Researcher: The target is a cystatin-B-like protein from the sucker family of fishes, Catostomidae: MDQQQNGGWSVVESATPEVQNICNKVKTQVEAFIPEVAFDHFTAVSFAHQTGKRMNFVIKVDVETSVSVHVMVSAALPGYPEDLKVLRIQYPKSSSDPLQPF

The starting binder is an antibody Fv: VH: QVQLQQSGAELARPGASVKLSCKATGYTYSYLYAQWVKQRPGQGMEWIGAIDTYNGRARYTQKFKGKATLTADKSSSTAFMQLRSLASEDSAVYYCARRMVTVQNPRNFYWGQGTTLTVSS VL: QAVVTQESALTTSPGETVTLTCRSSTGAVTDGNNPNWVQEKPDHLFTGLIGGTSDNAPGVPARFSGSLIGDKAALTITGAQTEDEAIYFCALWVGKVLVFGGGTKLTVL

Modelled complex:
């Protein structure tokens, strides 16, 4: 049971296969923010979502031992799975840094 | 805020080697890439390469493979570039640049003040 | 090898709007090229202005803005000031190589 909080954001949950699929689809967009990088690992760890006019995600993605990137993704509402846009990232983050919408 | 302090001007003879440094201050993280750029009059700006200061892995343009060696010291947040077999065409101003590590926009650079290298016989 | 092309020189006047452009020989410039704009003032004073197409660096005046216009990256100075007289470099990532343009000398008269 999820309660909406803080501007319609869910609590942080463990990543699912569906969230990992979102990460896979947007990896190239994330790397474009830091073009020196080619992430060897891109594993979703946790996420939160925002219910409202659009479906937005904030996702913690592990990229190296103890290093993560936090990613804000915007998705079209139902029926548009190919309309994923990375809005912004936070990098580098410690894997232990808390995930928060940004 | 990030400050990049580069080592002082160098005067070297042909055939010698020089090691330039670039120290970052104002960070708690130092494992973003440190970029190195060469500027000569009439040649514009040339990217030499970058080093991941966390894992020490470096990439170079083809022109600078064998000429430049990039290293990093995590404990001092310092990146290094060694230039070997110096020749007159190596006379230039060398800049280091690093991405800002603030969480909002890692896409911007901070630049060091540059190090002038003069190679003369 | 990729070539990045900029206007060699532009002249404007205080209060005017001027746009500098940045073109790639490999095709249209996109966000994936992570266009960056750097200002050089006398004595090799380099200041990063814009990264990631349109993101102003901290402390950069709001009159500087970055965008994509057609197939090019663009730097627009809205309400140019005399201190904006400088050389402006764009840099584009093409593959894993950072490629600089030749720079645009902006004169403000």
């Amino acid at each position: 049971m999820d309660q909406q909080q803080n501007g319609g954001w869910s609590v942080v949950e463990s990543a699912t296969p569906e969230v990992q699929n979102i990460c896979n689809k947007v990896k190239t967009q994330v790397e474009a923010f830091i073009p020196e990088v080619a992430f060897d690992h891109f594993t979703a760890v946790s996420f939160a979502h925002q219910t409202g006019k659009r479906m937005n995600f904030v996702i913690k993605v592990d990229v190296e031992t103890s290093v993560s990137v936090h990613v804000m993704v915007s998705a079209a509402l139902p029926g548009y799975p190919e309309d994923l846009k990375v809005l912004r990232i936070q990098y580098p983050k410690s894997s232990s840094d808390p995930l928060q919408p940004f | 805020q990030v400050q990049l302090q580069q080592s002082g001007a160098e005067l070297a003879r042909p055939g010698a080697s020089v090691k330039l440094s670039c120290k970052a201050t104002g960070y708690t993280y130092s494992y973003l890439y440190a970029q190195w750029v060469k500027q000569r009059p009439g040649q514009g700006m040339e990217w030499i390469g970058a080093i991941d200061t966390y894992n020490g892995r470096a990439r170079y343009t083809q022109k600078f493979k064998g000429k430049a060696t990039l290293t990093a010291d995590k404990s001092s947040s310092t990146a290094f570039m060694q230039l070997r077999s110096l020749a007159s065409e190596d006379s230039a101003v060398y800049y280091c640049a690093r991405r800002m590590v603030t969480v909002q926009n890692p896409r911007n650079f901070y630049w060091g003040q540059g190090t002038t290298l003069t190679v003369s016989s | 090898q990729a070539v990045v092309t900029q206007e060699s020189a532009l002249t404007t006047s205080p209060g005017e709007t001027v746009t500098l452009t940045c073109r790639s020989s490999t095709g249209a410039v996109t966000d994936g090229n992570n266009p960056n704009w750097v200002q050089e003032k006398p004595d090799h004073l380099f200041t990063g202005l814009i990264g990631g197409t349109s993101d102003n660096a901290p402390g950069v005046p709001a009159r500087f803005s970055g965008s994509l216009i057609g197939d090019k990256a663009a730097l627009t100075i809205t309400g140019a000031q005399t201190e904006d007289e400088a050389i402006y470099f764009c840099a584009l990532w093409v593959g894993k190589v950072l490629v600089f343009g030749g720079g645009t000398k902006l004169t403000v008269l």

Where does it sit?

Modeller: On the end of a helix, the following loop and a neighbouring stretch around Tyr91 and Pro92. All structures and binding outcomes here are computed, not measured. Numbering is sequential along each chain; H: and L: mark the antibody's heavy and light chains, and target residues have no prefix. The loop's Glu36 forms a salt bridge with H:Arg99 and a hydrogen bond with H:Gln35, while L:Trp93 lies against Pro35 and Glu36.

Researcher: What does H:N55T + H:P106T do?

Modeller: It is predicted to improve binding and becomes the baseline, the design that further changes build on. In CDR-H2, H:Thr55 rests against Glu64, which the asparagine only grazed. In CDR-H3, H:Thr106 gives up the proline's contacts with Ile34 and Ile89. Elsewhere, heavy-chain contacts form with Glu36, Val37 and Tyr91 as light-chain contacts with Pro35 and Val37 disappear. The antibody may settle differently, but neither change can be credited alone.

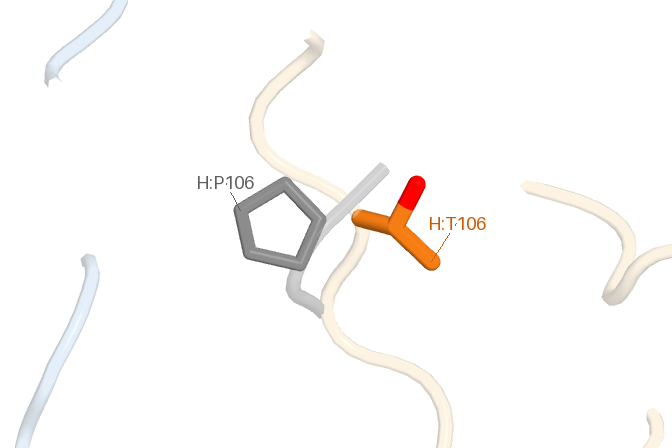
H:P106T, with the old binder laid onto the new pose, the old side chain gray and the new orange; target residues, blue in close-ups, are too distant to appear. Throughout, dashed lines are the polar contacts of just the one model drawn; the text goes by what most predictions agree on, which may be fewer bonds.

Researcher: And H:A50R + H:T102I?

Modeller: That candidate is a far poorer predicted binder, so it is dropped. H:Ala50 sits against Glu36, while H:Thr102 just brushes Ile89. No reliable pose emerges, leaving the new contacts unknown. Despite its complementary charge, arginine may be too bulky for the alanine's space.

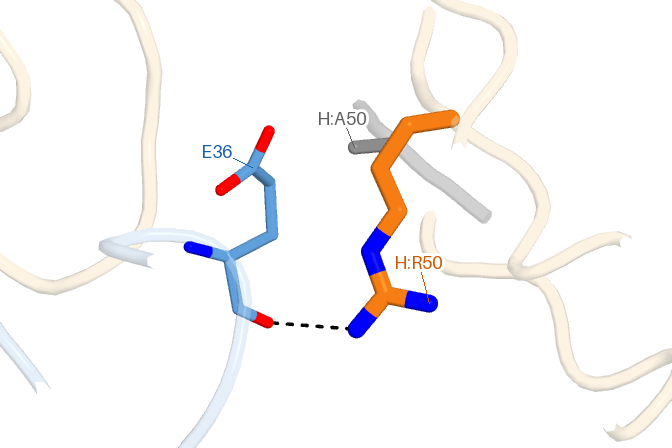
H:A50R beside the target's Glu36.

Researcher: What about H:Y54R + H:R99L + H:R107L?

Modeller: Together they are predicted to impair binding, and the baseline stays. There, H:Tyr54 covers Val67 and Pro92, H:Arg107 leans on Phe33, and H:Arg99 pairs with Glu36 and hydrogen-bonds to the Phe33 backbone. The candidate cannot be placed with confidence. Leucine cannot supply the polar bonds of H:Arg99, which is one plausible cost.

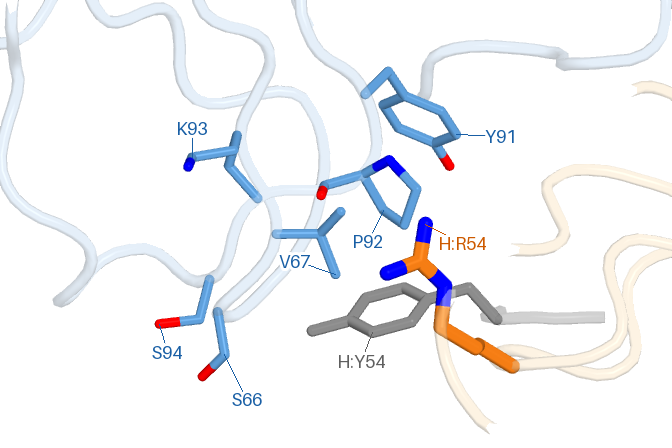
H:Y54R laid onto the earlier design's pose, near Val67, Tyr91 and Pro92.

Researcher: How does H:F109Y fare?

Modeller: It is predicted to stabilize the complex and is carried forward. This CDR-H3 phenylalanine hardly reached Glu36, whereas tyrosine both presses against it and hydrogen-bonds to it. The only addition is a hydroxyl, a good donor for a carboxylate, so that bond probably explains the gain.

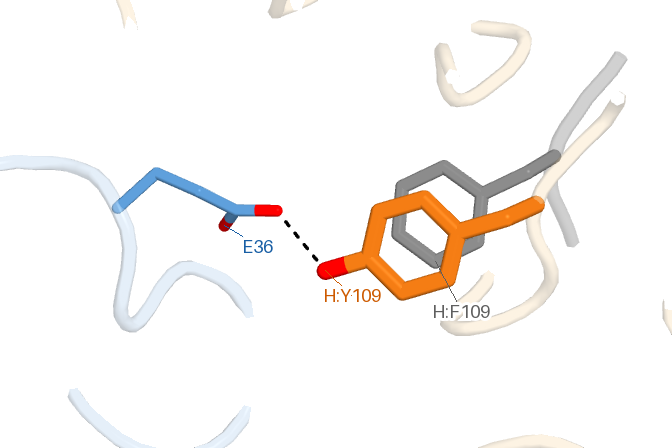
H:F109Y with the target's Glu36.

Researcher: What happens with H:T55D?

Modeller: It is predicted to impair binding severely, so threonine stays. H:Thr55 lies against Glu64, and the aspartate version has no dependable pose. The likely trouble is repulsion from placing one carboxylate beside another.

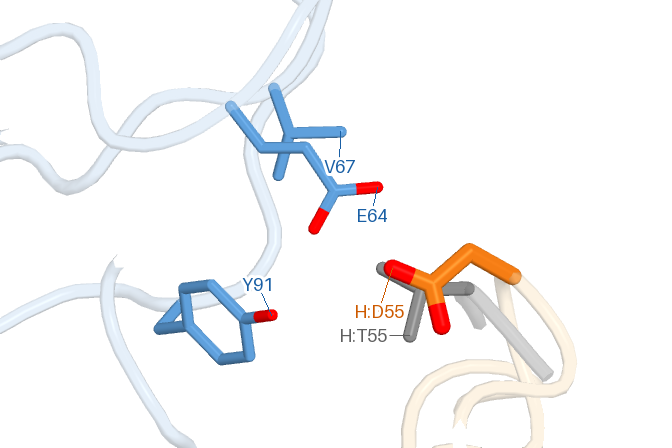
H:T55D laid onto the earlier design's pose, with Glu64, Val67 and Tyr91.

Researcher: And H:Y54L?

Modeller: This is a poorer predicted binder and is not kept. Leucine still touches Val67 and Pro92, but its CDR-H2 neighbours lose packing: H:Asp52 against Tyr91, and H:Arg57 against Glu64. Aromatic rings stack well on proline, and the flat tyrosine may position this loop better than a branched side chain does.

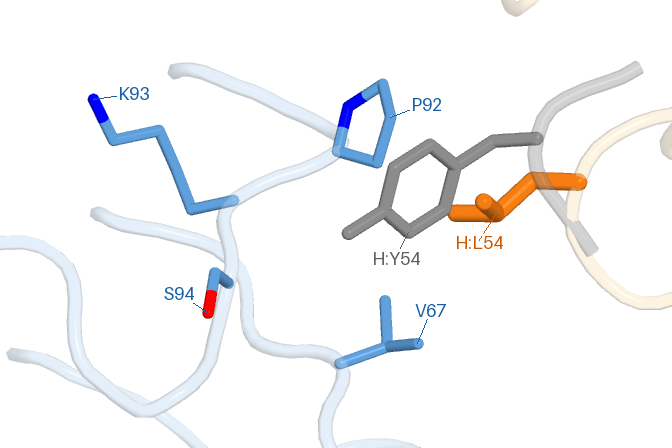
H:Y54L near Val67, Pro92, Lys93 and Ser94.

Researcher: What comes of H:Y31R + H:D52F + H:V103I?

Modeller: The set is predicted to destabilize the complex greatly and is discarded. H:Arg31 reaches Pro92 and H:Ile103 skims Gln90, where their predecessors had no lasting contact. However, H:Asp52 touched Val37 and hydrogen-bonded to Tyr91, whereas phenylalanine merely lies against Tyr91 and Pro92. H:Arg57 also loses its packing with Glu64, and H:Arg59 its bond to the Pro35 backbone. The extra bulk may be a poor trade for those polar bonds, though the changes cannot be separated.

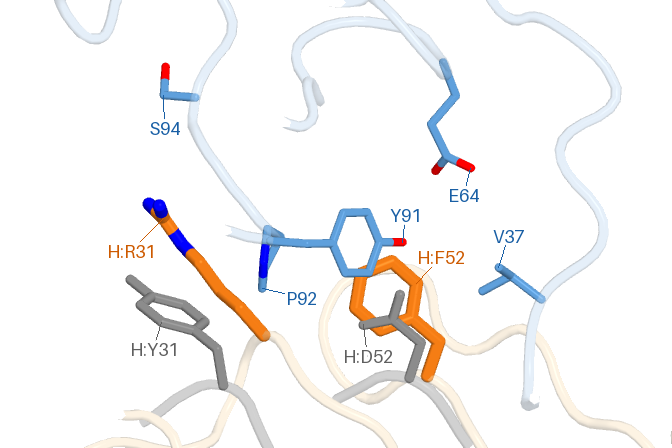
H:D52F and H:Y31R among Val37, Glu64, Tyr91 and Pro92.

Researcher: How about H:T55D + H:Q104V + L:D31E?

Modeller: A much poorer predicted binder results, and the baseline holds. H:Thr55 contacted Glu64, H:Gln104 contacted Arg88, and L:Asp31 had no regular partner; the new arrangement is too uncertain to read. H:T55D was very costly alone and could account for this, so we learn little about its companions.

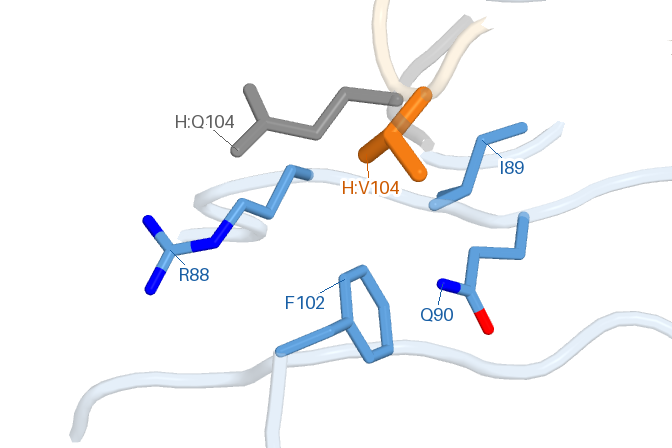
H:Q104V with the target's Arg88, Ile89, Gln90 and Phe102.

Researcher: And H:Y31M + H:Y54D + L:D31L?

Modeller: These are predicted to impair binding sharply, and none is retained. There is no trustworthy pose. Of the replaced residues, only H:Tyr54 consistently touches the target, so I suspect the swap of its ring for a charge beside nonpolar Val67 and Pro92.

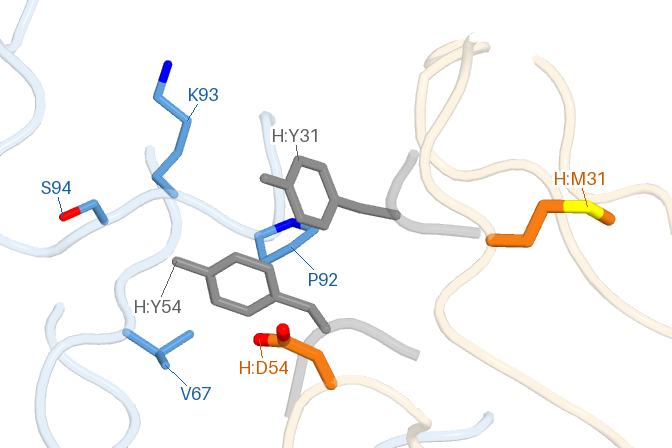
H:Y54D and H:Y31M near Val67, Pro92, Lys93 and Ser94.

Researcher: What does H:Y54G + H:N105Q give?

Modeller: A far poorer predicted binder, which is set aside. Glycine leaves no side chain to cover Val67 and Pro92, and it may loosen the loop. H:Asn105 rested on Ile89, but the candidate's placement is unresolved, so the glutamine's part is unknown.

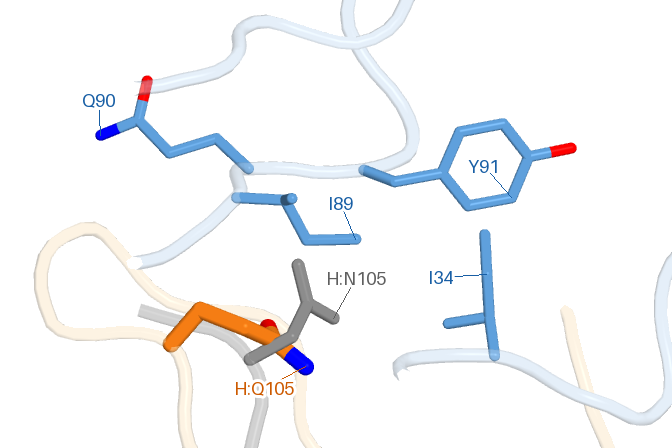
H:N105Q with Ile34, Ile89, Gln90 and Tyr91.

Researcher: What about H:Y31V + H:R99K + L:G32K?

Modeller: The combination is predicted to destabilize the complex and is not adopted. H:Val31, like the tyrosine, has no stable contact. L:Lys32 reaches Thr28, where glycine grazed Ala32, and H:Asn105 picks up Phe33 and Arg88. H:Lys99 preserves the bonds to Glu36 and the Phe33 backbone, but H:Gln35 loses its hydrogen bond to Glu36. Arginine's broader head may organize that region better, though the contacts give no clear explanation.

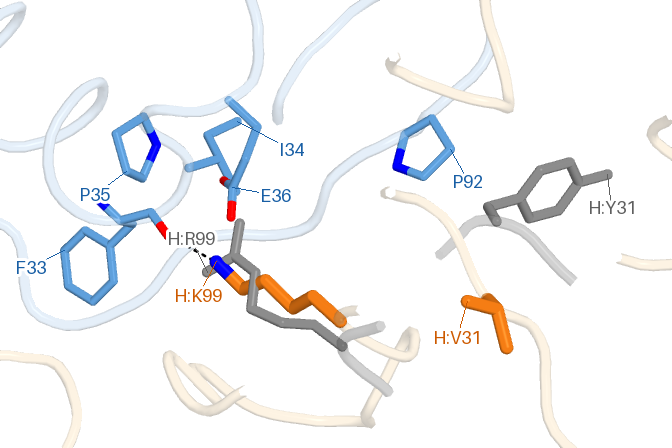
H:R99K and H:Y31V with Phe33, Ile34, Pro35, Glu36 and Pro92.

Researcher: And H:T53S + L:D31E + L:G32L?

Modeller: This candidate is a better predicted binder and takes over as the baseline. L:Leu32 in CDR-L1 lies against Gln29 on the helix, replacing glycine's faint touch on Ala32, and H:Val101 gains contact with Pro92. The other changed positions make no persistent contact before or after. Leucine covering more of the helix is a reasonable explanation, but its effect is not isolated.

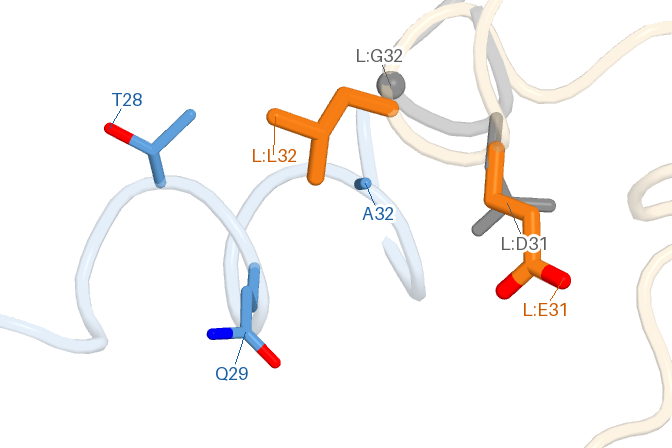
L:G32L and L:D31E near Thr28, Gln29 and Ala32.

Researcher: What does H:S30T do?

Modeller: Predicted binding is about the same, so serine stays. Neither residue engages the target from this CDR-H1 position, so the added methyl group presumably has little to act on.

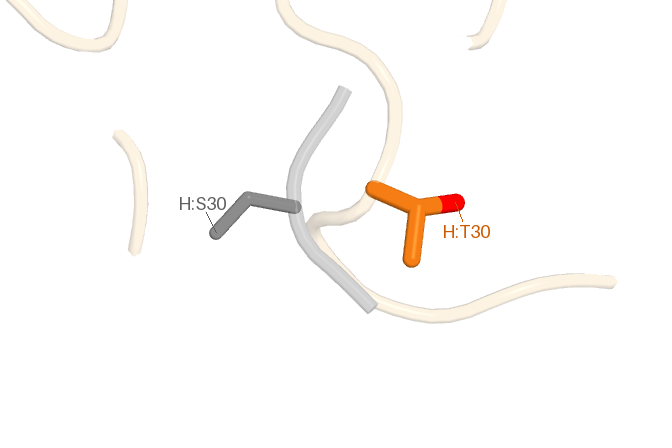
H:S30T, with no target residue near enough to draw.

Researcher: How does H:Y33I + H:V101L + L:K96H fare?

Modeller: It is predicted to improve binding, and all three changes enter the baseline. H:Leu101 spans Tyr91 and Pro92, where valine reached only the proline. In CDR-L3, L:His96 exchanges lysine's salt bridge with Glu31 for packing there and a hydrogen bond to the Pro35 backbone. H:Ile33 keeps Glu36 but gives up tyrosine's contacts with Ile34, Val37 and Tyr91. H:Gln35 also lets go of Glu36, and H:Arg59 of the Pro35 backbone. A closer fit may outweigh these losses, but contacts alone do not explain the gain.

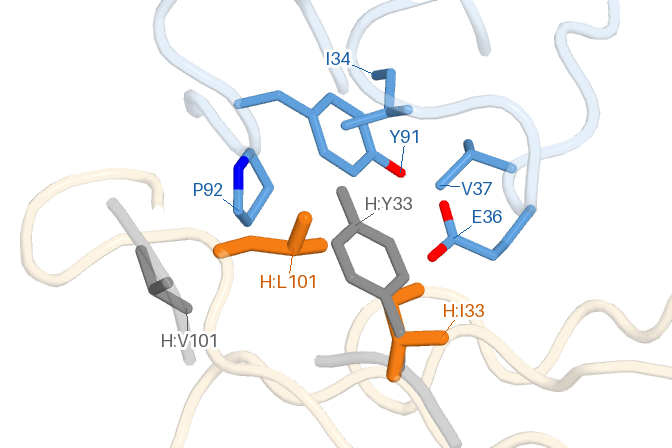
H:Y33I and H:V101L among Ile34, Glu36, Val37, Tyr91 and Pro92.

Researcher: And H:N105E + L:A57M?

Modeller: They leave predicted binding essentially unchanged and are not kept. H:Glu105 settles against Phe33, which asparagine only brushed, with no evident benefit. L:Met57, like the alanine, has no consistent partner on the target.

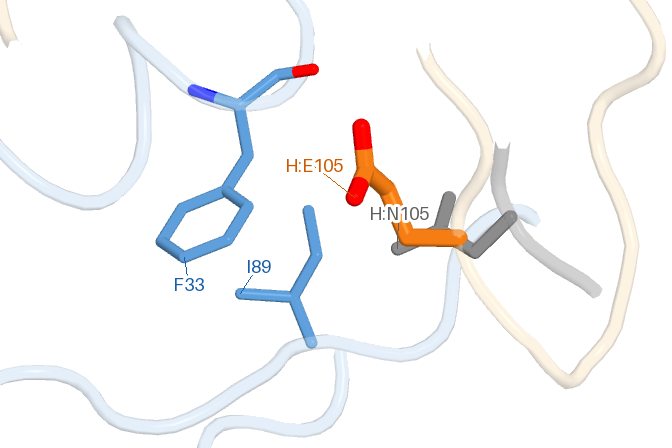
H:N105E beside Phe33 and Ile89.

Researcher: What about H:S30T + H:N105E?

Modeller: The complex is predicted to be about as stable as the baseline, which stays. H:Thr30 again finds no partner, and here H:Glu105 has no lasting contact either. That suggests its meeting with Phe33 is marginal.

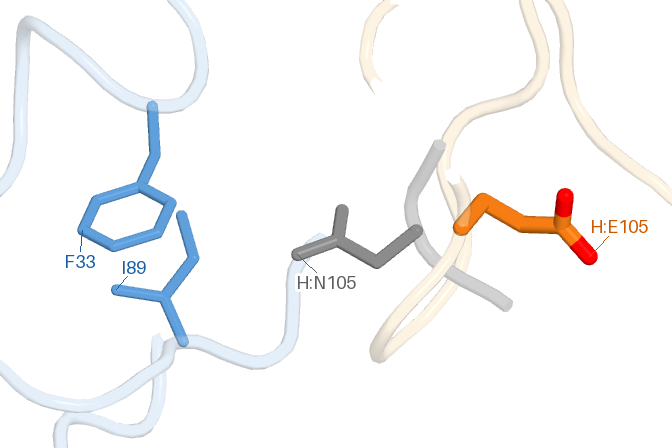
H:N105E with the target's Phe33 and Ile89.

Researcher: What happens with H:T102F?

Modeller: It is a comparable predicted binder, so threonine remains. H:Thr102 scarcely touches Tyr91, while phenylalanine rests on Gln90 and makes a backbone-to-backbone hydrogen bond with Tyr91. The contacts do not reveal why these additions bring no gain.

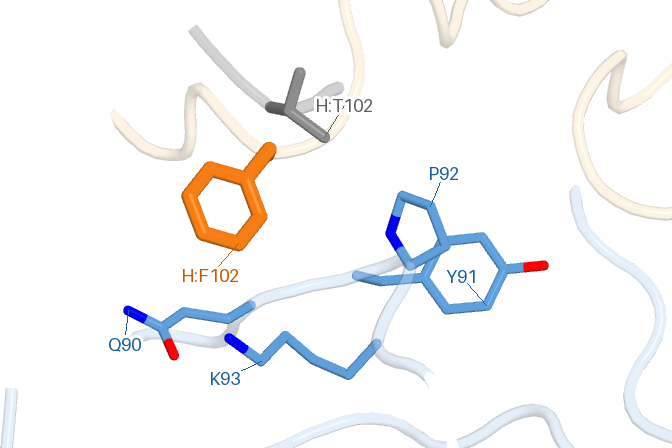
H:T102F near Gln90, Tyr91, Pro92 and Lys93.

Researcher: Which design is best overall?

Modeller: The one carrying H:Y33I + H:T53S + H:N55T + H:V101L + H:P106T + H:F109Y + L:D31E + L:G32L + L:K96H. It is a far better predicted binder than the start, although confidence in its modelled interface is only moderate.

Its sequence is: VH: QVQLQQSGAELARPGASVKLSCKATGYTYSYLIAQWVKQRPGQGMEWIGAIDSYTGRARYTQKFKGKATLTADKSSSTAFMQLRSLASEDSAVYYCARRMLTVQNTRNYYWGQGTTLTVSS VL: QAVVTQESALTTSPGETVTLTCRSSTGAVTELNNPNWVQEKPDHLFTGLIGGTSDNAPGVPARFSGSLIGDKAALTITGAQTEDEAIYFCALWVGHVLVFGGGTKLTVL

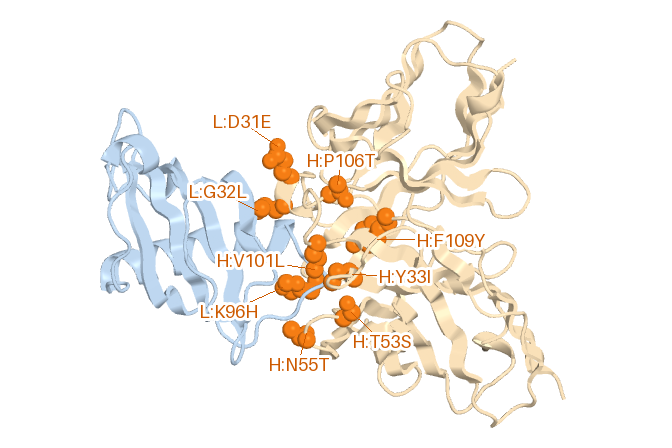
The whole final complex, with the target pale blue, the binder pale orange and side chains that differ from the start as orange spheres.

Researcher: So what does this target want from a binder?

Modeller: The predictions favor positive charge and hydrogen-bond donors around Glu36, supplied by H:Arg99 and H:Tyr109, with H:Ile33, L:Trp93 and a small H:Ala50 enclosing it. In CDR-H2 they favor an aromatic H:Tyr54 over Val67 and Pro92, a neutral H:Thr55 beside Glu64, and a hydrogen-bond acceptor, H:Asp52, for Tyr91. Nearby, H:Arg57 pairs with Asp40 and Glu64. Single changes support H:Tyr109, H:Tyr54 and H:Thr55 most directly.

Along the helix, H:Arg107 rests on Phe33 and L:Asn34 bonds to the Ala32 backbone. Nonpolar bulk from L:Leu32 at Gln29 and H:Leu101 at Tyr91 and Pro92 also appears favorable, as does the bond from L:His96 to the Pro35 backbone, though each comes from a grouped change.

The predictions argue most clearly against putting an acid beside Glu64 or replacing the ring of H:Tyr54. Less certainly, they discourage bulky replacements for H:Ala50 or H:Asp52, and giving up H:Arg99.